A minibinder against a Vibrio transport protein

Target sequence: MTEKVVQEPVQQQQAAPANQSKGASAQPVMIDQPAFVSQPIQPRYPRSARKRGIEGVALYEVWLDANGNQIKQVLIESSGAQMLDVSALRAIKQWQFSPHISGGQKVAHRVQIPVRFKLDG

Starting binder sequence: MSEVSKTVKGIEIRVTLIDEADGKLAGIFLQFVDEDGDELDDPIEILKKVPKEIAKEVLKALKKILEELQ

Structure prediction before any mutation:
Amino acid sequence: MTEKVVQEPVQQQQAAPANQSKGASAQPVMIDQPAFVSQPIQPRYPRSARKRGIEGVALYEVWLDANGNQIKQVLIESSGAQMLDVSALRAIKQWQFSPHISGGQKVAHRVQIPVRFKLDG
Amino acid sequence: MSEVSKTVKGIEIRVTLIDEADGKLAGIFLQFVDEDGDELDDPIEILKKVPKEIAKEVLKALKKILEELQ
Repeated sequence: MTEKVVQEPVQQQQAAPANQSKGASAQPVMIDQPAFVSQPIQPRYPRSARKRGIEGVALYEVWLDANGNQIKQVLIESSGAQMLDVSALRAIKQWQFSPHISGGQKVAHRVQIPVRFKLDG
Repeated sequence: MSEVSKTVKGIEIRVTLIDEADGKLAGIFLQFVDEDGDELDDPIEILKKVPKEIAKEVLKALKKILEELQ
């Protein structure tokens, strides 16, 4: 059995290293783990990538406003295959994130999300 | 806006902008996608790591061109 588009649910919850300073930066704080309003859809595994055995992990940083709306998505590290990077972005843009609460207030934040494309083998 | 597309005779012409370098640079990729959502070939890299404001202008121009297709 070959996994076509694989995003283990834990992947969307794997955070970038927690190395943020709240209120000390001009940039929104970095949060360890993303929180979702609804289960995030999995990216489509491109058919040609699956047939060619192409795997990889695209690392995206998603910037979120105080209400959890996506402001931008930045590719931090390519999976090594442009078709995987594009598929990952398309899925990420459909995800709905929860607001992050700090000091009793919703605050803008960012999260780094590894999107893994892996075939069973 | 990071994606524009138009379907012509059942084939989606899809143009995707991917931000890099903290959003200062971007790339633009072109794909042709069939009705099942499968890519017909590898993405074509139109622009690689250009200033994002330039990539956005190119994406706008490509959107206008796509809107002119039958």

The target was a Vibrio protein involved in releasing ligands from outer membrane proteins into the periplasm. Its site comprised a strand edge at V74 and L75, a helical face from Q82 to K93, and a basic stretch from R44 to R52. All structures and binding effects here were computed, and none was measured. Each mutant was compared with its parent, the best design so far.

The first mutant combined S2K and E53S. Binder S2 had hydrogen-bonded to target K93, while E53 made no steady contact. The predicted effect on binding was strongly unfavorable. No reliable pose emerged, possibly because the new lysine repelled K93.

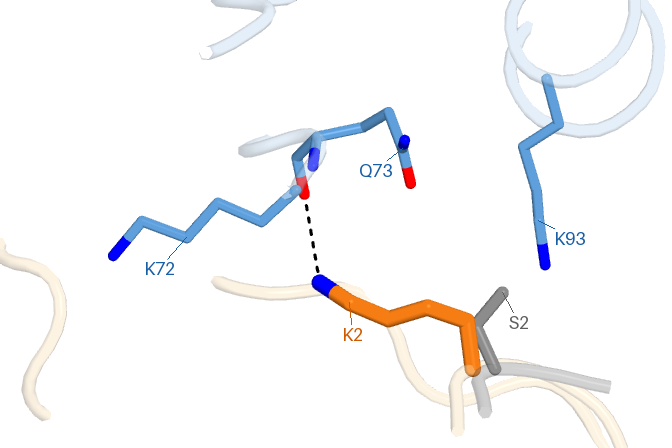
S2K near target K72, Q73 and K93, with the old side chain gray, the new one orange and target residues blue. Each close-up shows one of several predicted models, with close polar atoms joined by dashes; the text counts only contacts that most of the models share.

R14A and T16W altered the binder's second strand, where R14 lay against the like-charged target R90 and T16 against V86. Together they sharply decreased predicted affinity. The tryptophan reached target V86, L89, R90 and K93, but A14 scarcely met R90, binder E3 lost its salt bridge, and I18 shifted from target D85 and V86 to L89. The bulky ring may have displaced its neighbors.

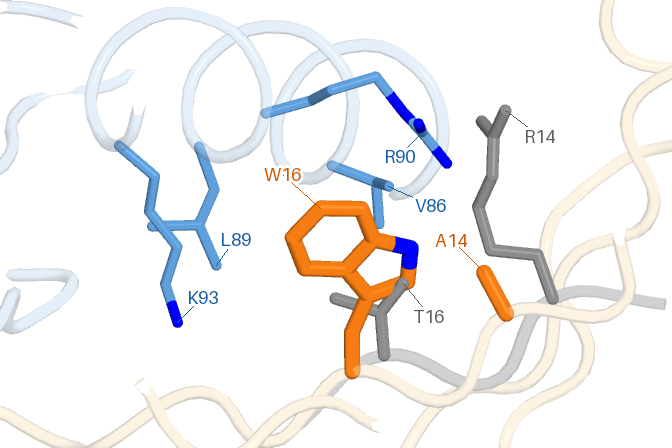
T16W and R14A beside target V86, L89, R90 and K93.

E3D shortened the acid paired with target R90, and P43T replaced a proline resting on target Q82 and M83. Predicted binding was about unchanged. D3 paired with target K93 instead, perhaps compensating for the lost bridge, while T43 kept only M83. The starting design remained the parent.

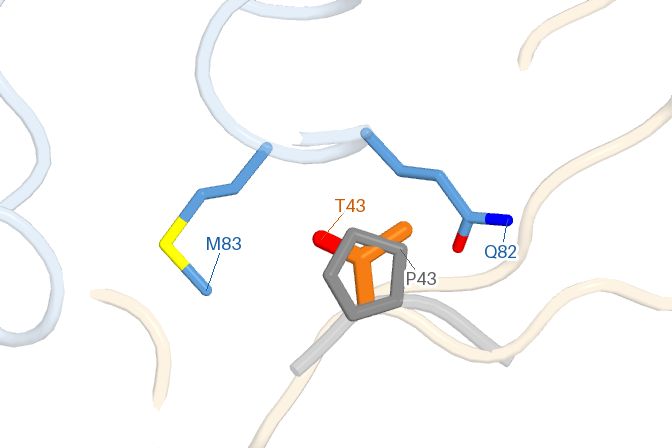
P43T beside target Q82 and M83.

The next mutant carried R14W, G23L and D42P. Binder R14 had contacted target R90, G23 had grazed V74, and D42 had paired with R52 and touched M83. These substitutions greatly reduced predicted affinity. The complex could not be modelled confidently; proline at 42 removed a complementary charge, though its share of the loss was unclear.

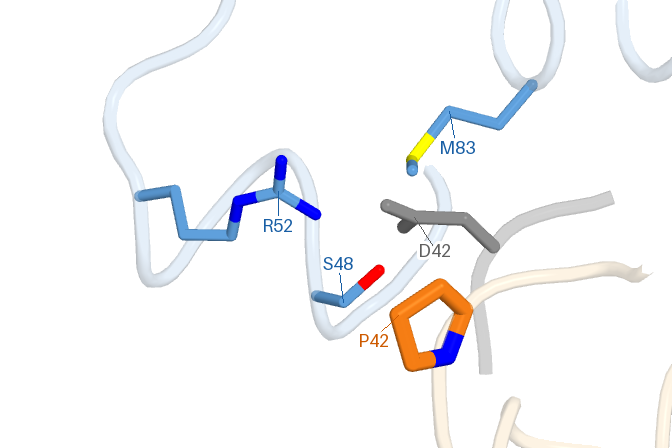
D42P laid onto the parent's pose, near target S48, R52 and M83.

F29Y added a hydroxyl to a ring lying on target Q82 and V86, and E39D shortened a loop residue touching target P46. The computed effect was favorable, and this mutant became the parent. Y29 kept Q82, while D39 kept P46 and gained hydrogen bonds to the target's R47 and S48 backbone and S48 side chain. Aspartate suits the exposed amides at the start of a helix, which may explain the gain, although neither substitution was tested alone.

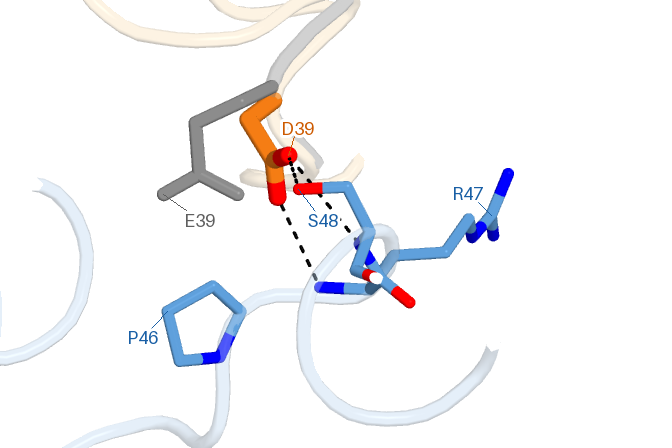
E39D beside target P46, R47 and S48.

S2L, Y29N and D42S replaced the binder's partners for target K93, Q82, and R52 and M83, respectively. The combination markedly decreased predicted affinity. No dependable pose was found, plausibly because a hydrogen bond, an aromatic surface and a charge were surrendered at once.

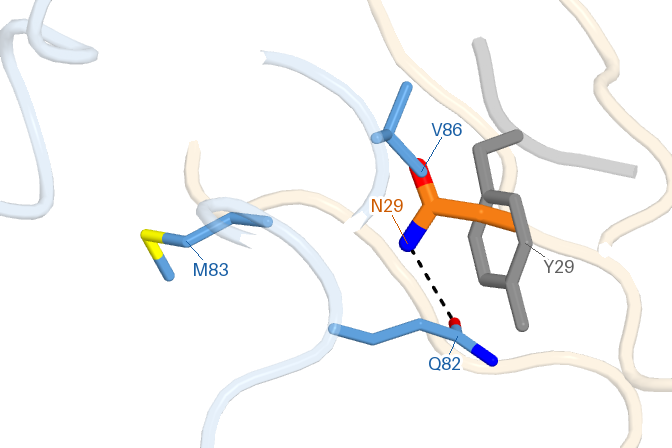
Y29N near target Q82, M83 and V86.

I18T changed a binder residue nestled against target L75, D85 and V86, and D42E lengthened the acid paired with target R52. Predicted binding fell far below the parent's. The pose was uncertain, but the smaller, more polar threonine would probably cover that largely hydrophobic patch poorly.

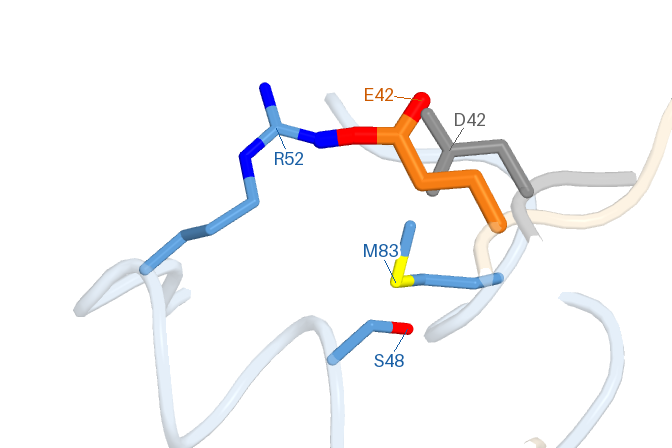
D42E near target S48, R52 and M83.

I18M changed the same isoleucine, alongside D19P. Binder D19 had touched target V74 and formed a backbone hydrogen bond with L75. The pair greatly reduced predicted affinity, leaving no trustworthy pose. Proline lacks an amide hydrogen and fits strands badly, so it may have disrupted the pairing between the chains.

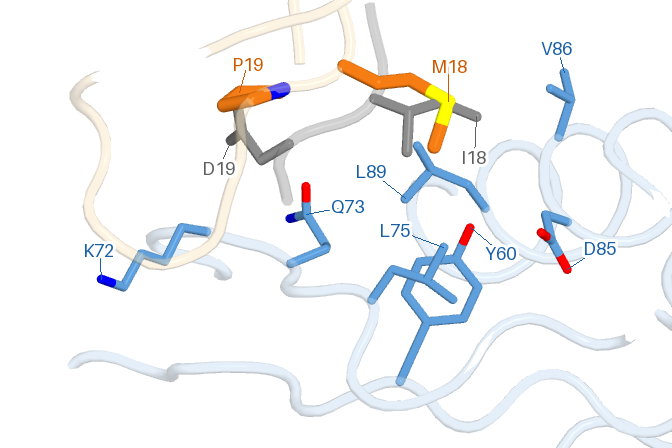
I18M and D19P near target residues including L75, D85, V86 and L89.

D36P was then combined with D42E. Binder D36 had hydrogen-bonded through its backbone to target R44, and D42 had engaged R52 and M83. The prediction was strongly unfavorable. E42 preserved both contacts, but P36 only brushed R44, binder D38 lost its bridges to target R44 and R47, and D39 lost its bond to the S48 backbone. This pattern suggested that proline had distorted the loop.

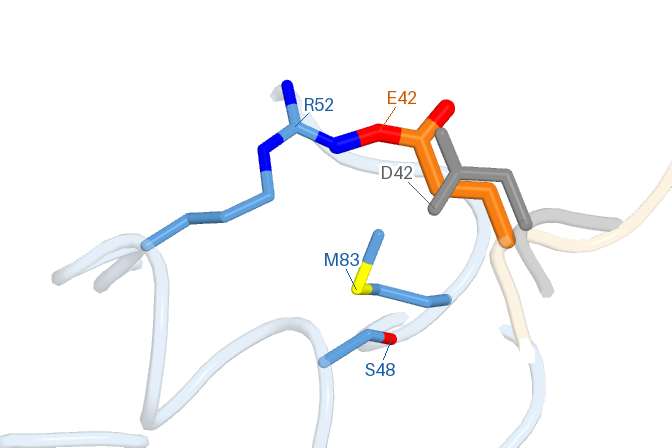
D42E beside target S48, R52 and M83.

R14W, E20Q and E45Q removed charges from residues contacting target R90, L75 and Q82, respectively. Within the binder, these changes decreased predicted affinity substantially. W14 still lay on R90 and Q45 still bonded to Q82, but Q20 made only glancing contact and binder T16 left target V86. Binder Q31 gained a hydrogen bond to R90, and the contacts did not readily explain so large a loss.

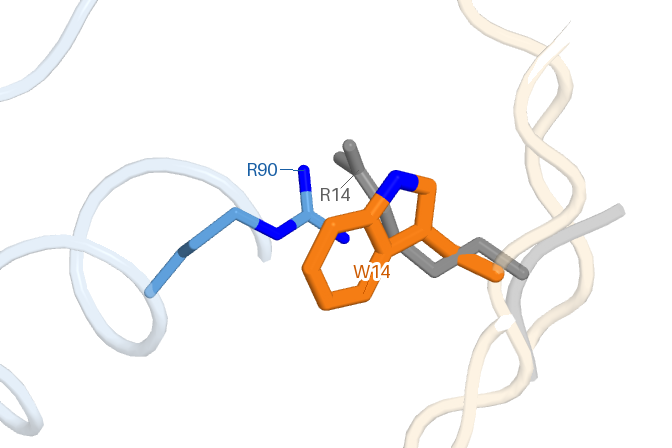
R14W beside target R90.

D19V, G23M and D36Q followed. Binder D19 had contacted target V74 and L75, G23 had hardly reached V74, and D36 had bonded to R44. Predicted binding improved, making this the new parent. V19 and Q36 preserved the backbone hydrogen bonds, while M23 spread across target W63, K72 and V74. The added nonpolar contact and valine's preference for strands were plausible contributors, though their effects were not separated.

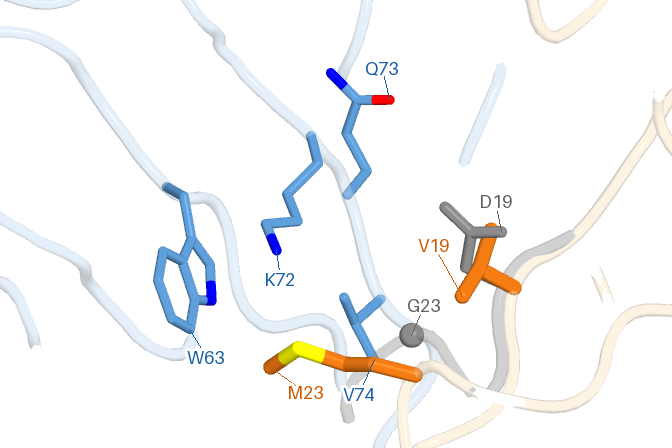
D19V and G23M beside target W63, K72, Q73 and V74.

E3V replaced the acid paired with target R90, and A21G trimmed a residue that touched target I76 and bonded to the L75 backbone. The substitutions severely reduced predicted affinity. No clear pose remained; the lost charge, a loop loosened by glycine, or both could have been responsible.

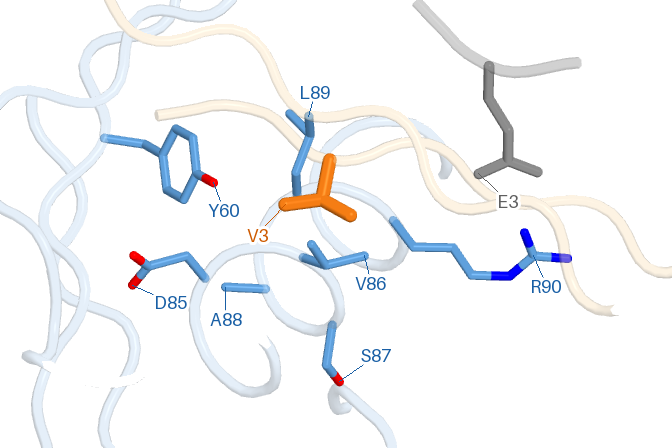
E3V laid onto the parent's pose, near target residues including V86, L89 and R90.

The next mutant combined I18L, Q31A and D38S. Binder I18 had rested on target L75, D85 and V86, Q31 had skimmed V86, and D38 had paired with R44 and touched R47. The computed effect was strongly unfavorable, and the pose was unreliable. Serine could not supply the salt bridge, and leucine's different branching may have fitted less well.

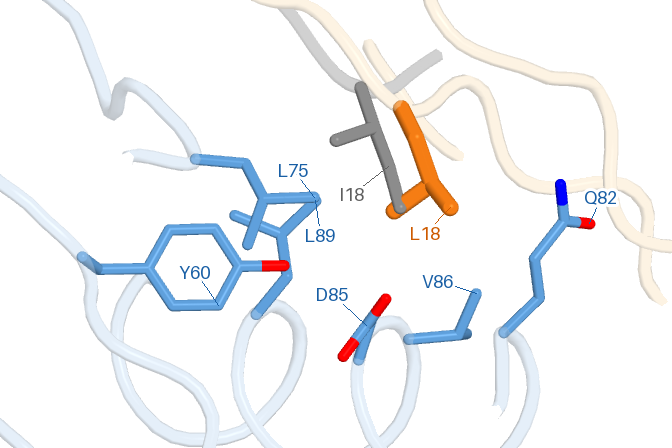
I18L near target residues including L75, D85, V86 and L89.

E3M and R14P changed two binder residues contacting target R90, one through a salt bridge and one through packing. Predicted affinity decreased steeply. No convincing pose was obtained, consistent with the loss of an acid and the introduction of proline into a strand.

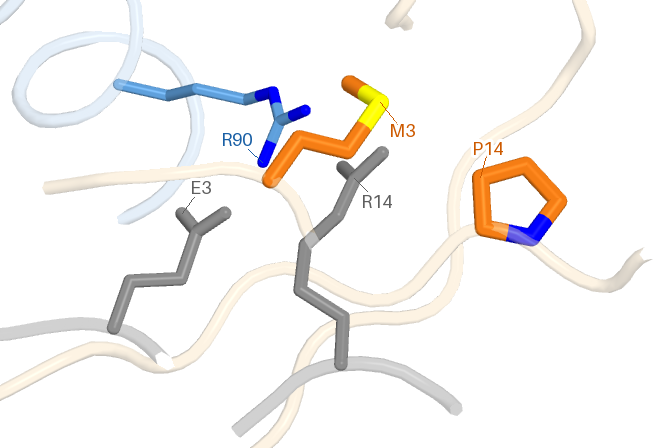
R14P and E3M laid onto the parent's pose, near target R90.

E3Y and R14V altered the same pair, together with P43H at a residue touching target M83. Predicted binding was much weaker than the parent's. Y3 hydrogen-bonded to R90, V14 lay against it, and H43 reached M83 and V86, but binder S2 lost target K93 and D42 lost M83. The neutral contacts may have been poor replacements for the salt bridge.

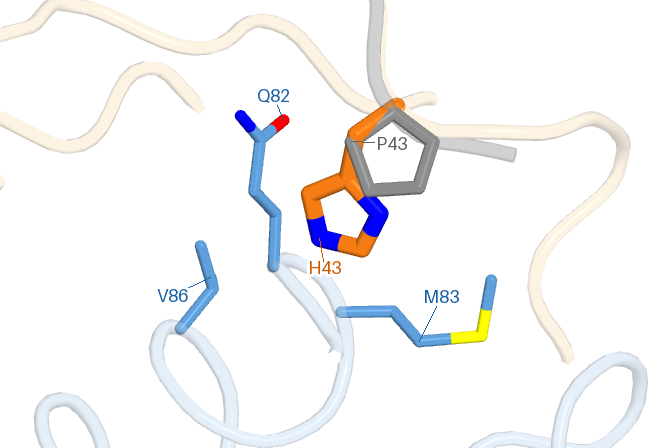
P43H beside target Q82, M83 and V86.

V19T, A21R and D39S were made together. Binder V19 and A21 had bonded to the target L75 backbone and touched V74 and I76, respectively, while D39 had engaged P46 through S48. The substitutions greatly reduced predicted affinity. The bonds to L75 survived, but T19 left V74, binder Y29 lacked the parent's contact with target V86, and S39 made no steady contact. The vanished network at 39 was a likely contributor.

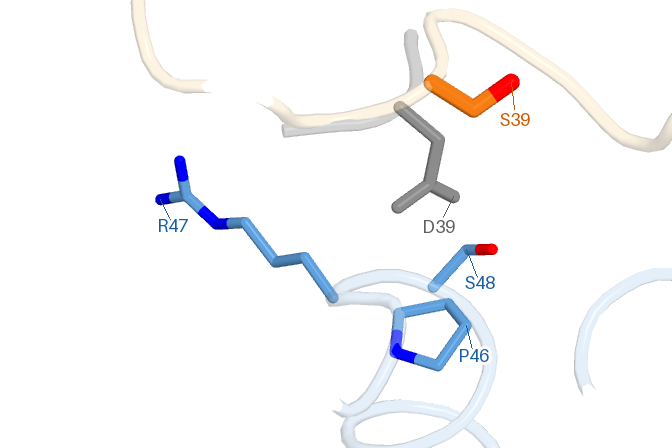
D39S near target P46, R47 and S48.

The best design therefore carried D19V, G23M, F29Y, D36Q and E39D. It had a confidently modelled interface and was predicted to bind far better than the starting design.

Final binder sequence: MSEVSKTVKGIEIRVTLIVEADMKLAGIYLQFVDEQGDDLDDPIEILKKVPKEIAKEVLKALKKILEELQ

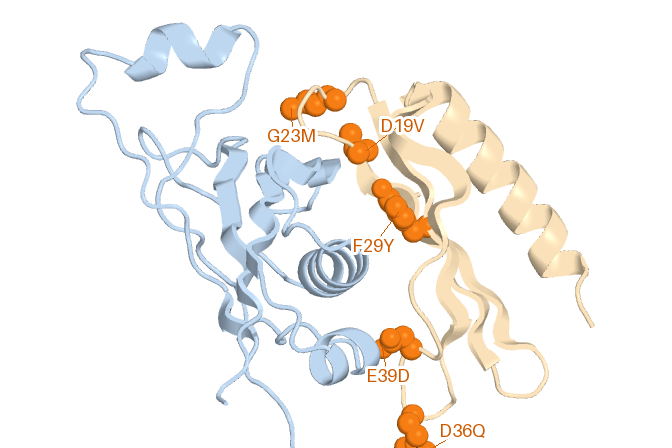
The final complex, with the target pale blue, the binder pale orange and the substituted side chains as orange spheres.

Because substitutions came in groups, preferences at single positions remained inferences. Along the target's strand, the predictions favored backbone pairing with L75 through binder V19 and A21, with methionine at 23 covering target W63, K72 and V74. On the helical face, they favored isoleucine at binder position 18, a small residue at 16 and an aromatic ring at 29, all around target V86, with serine at 2 and an acid at 3 facing target K93 and R90. The basic stretch was best matched by binder aspartates: D38 for target R44, D39 for the helix start at R47 and S48, and D42 for R52. The predictions disfavored mutants that removed these acids, put proline into the second strand or at 36, crowded position 16, or replaced R14 despite its like-charged neighbor.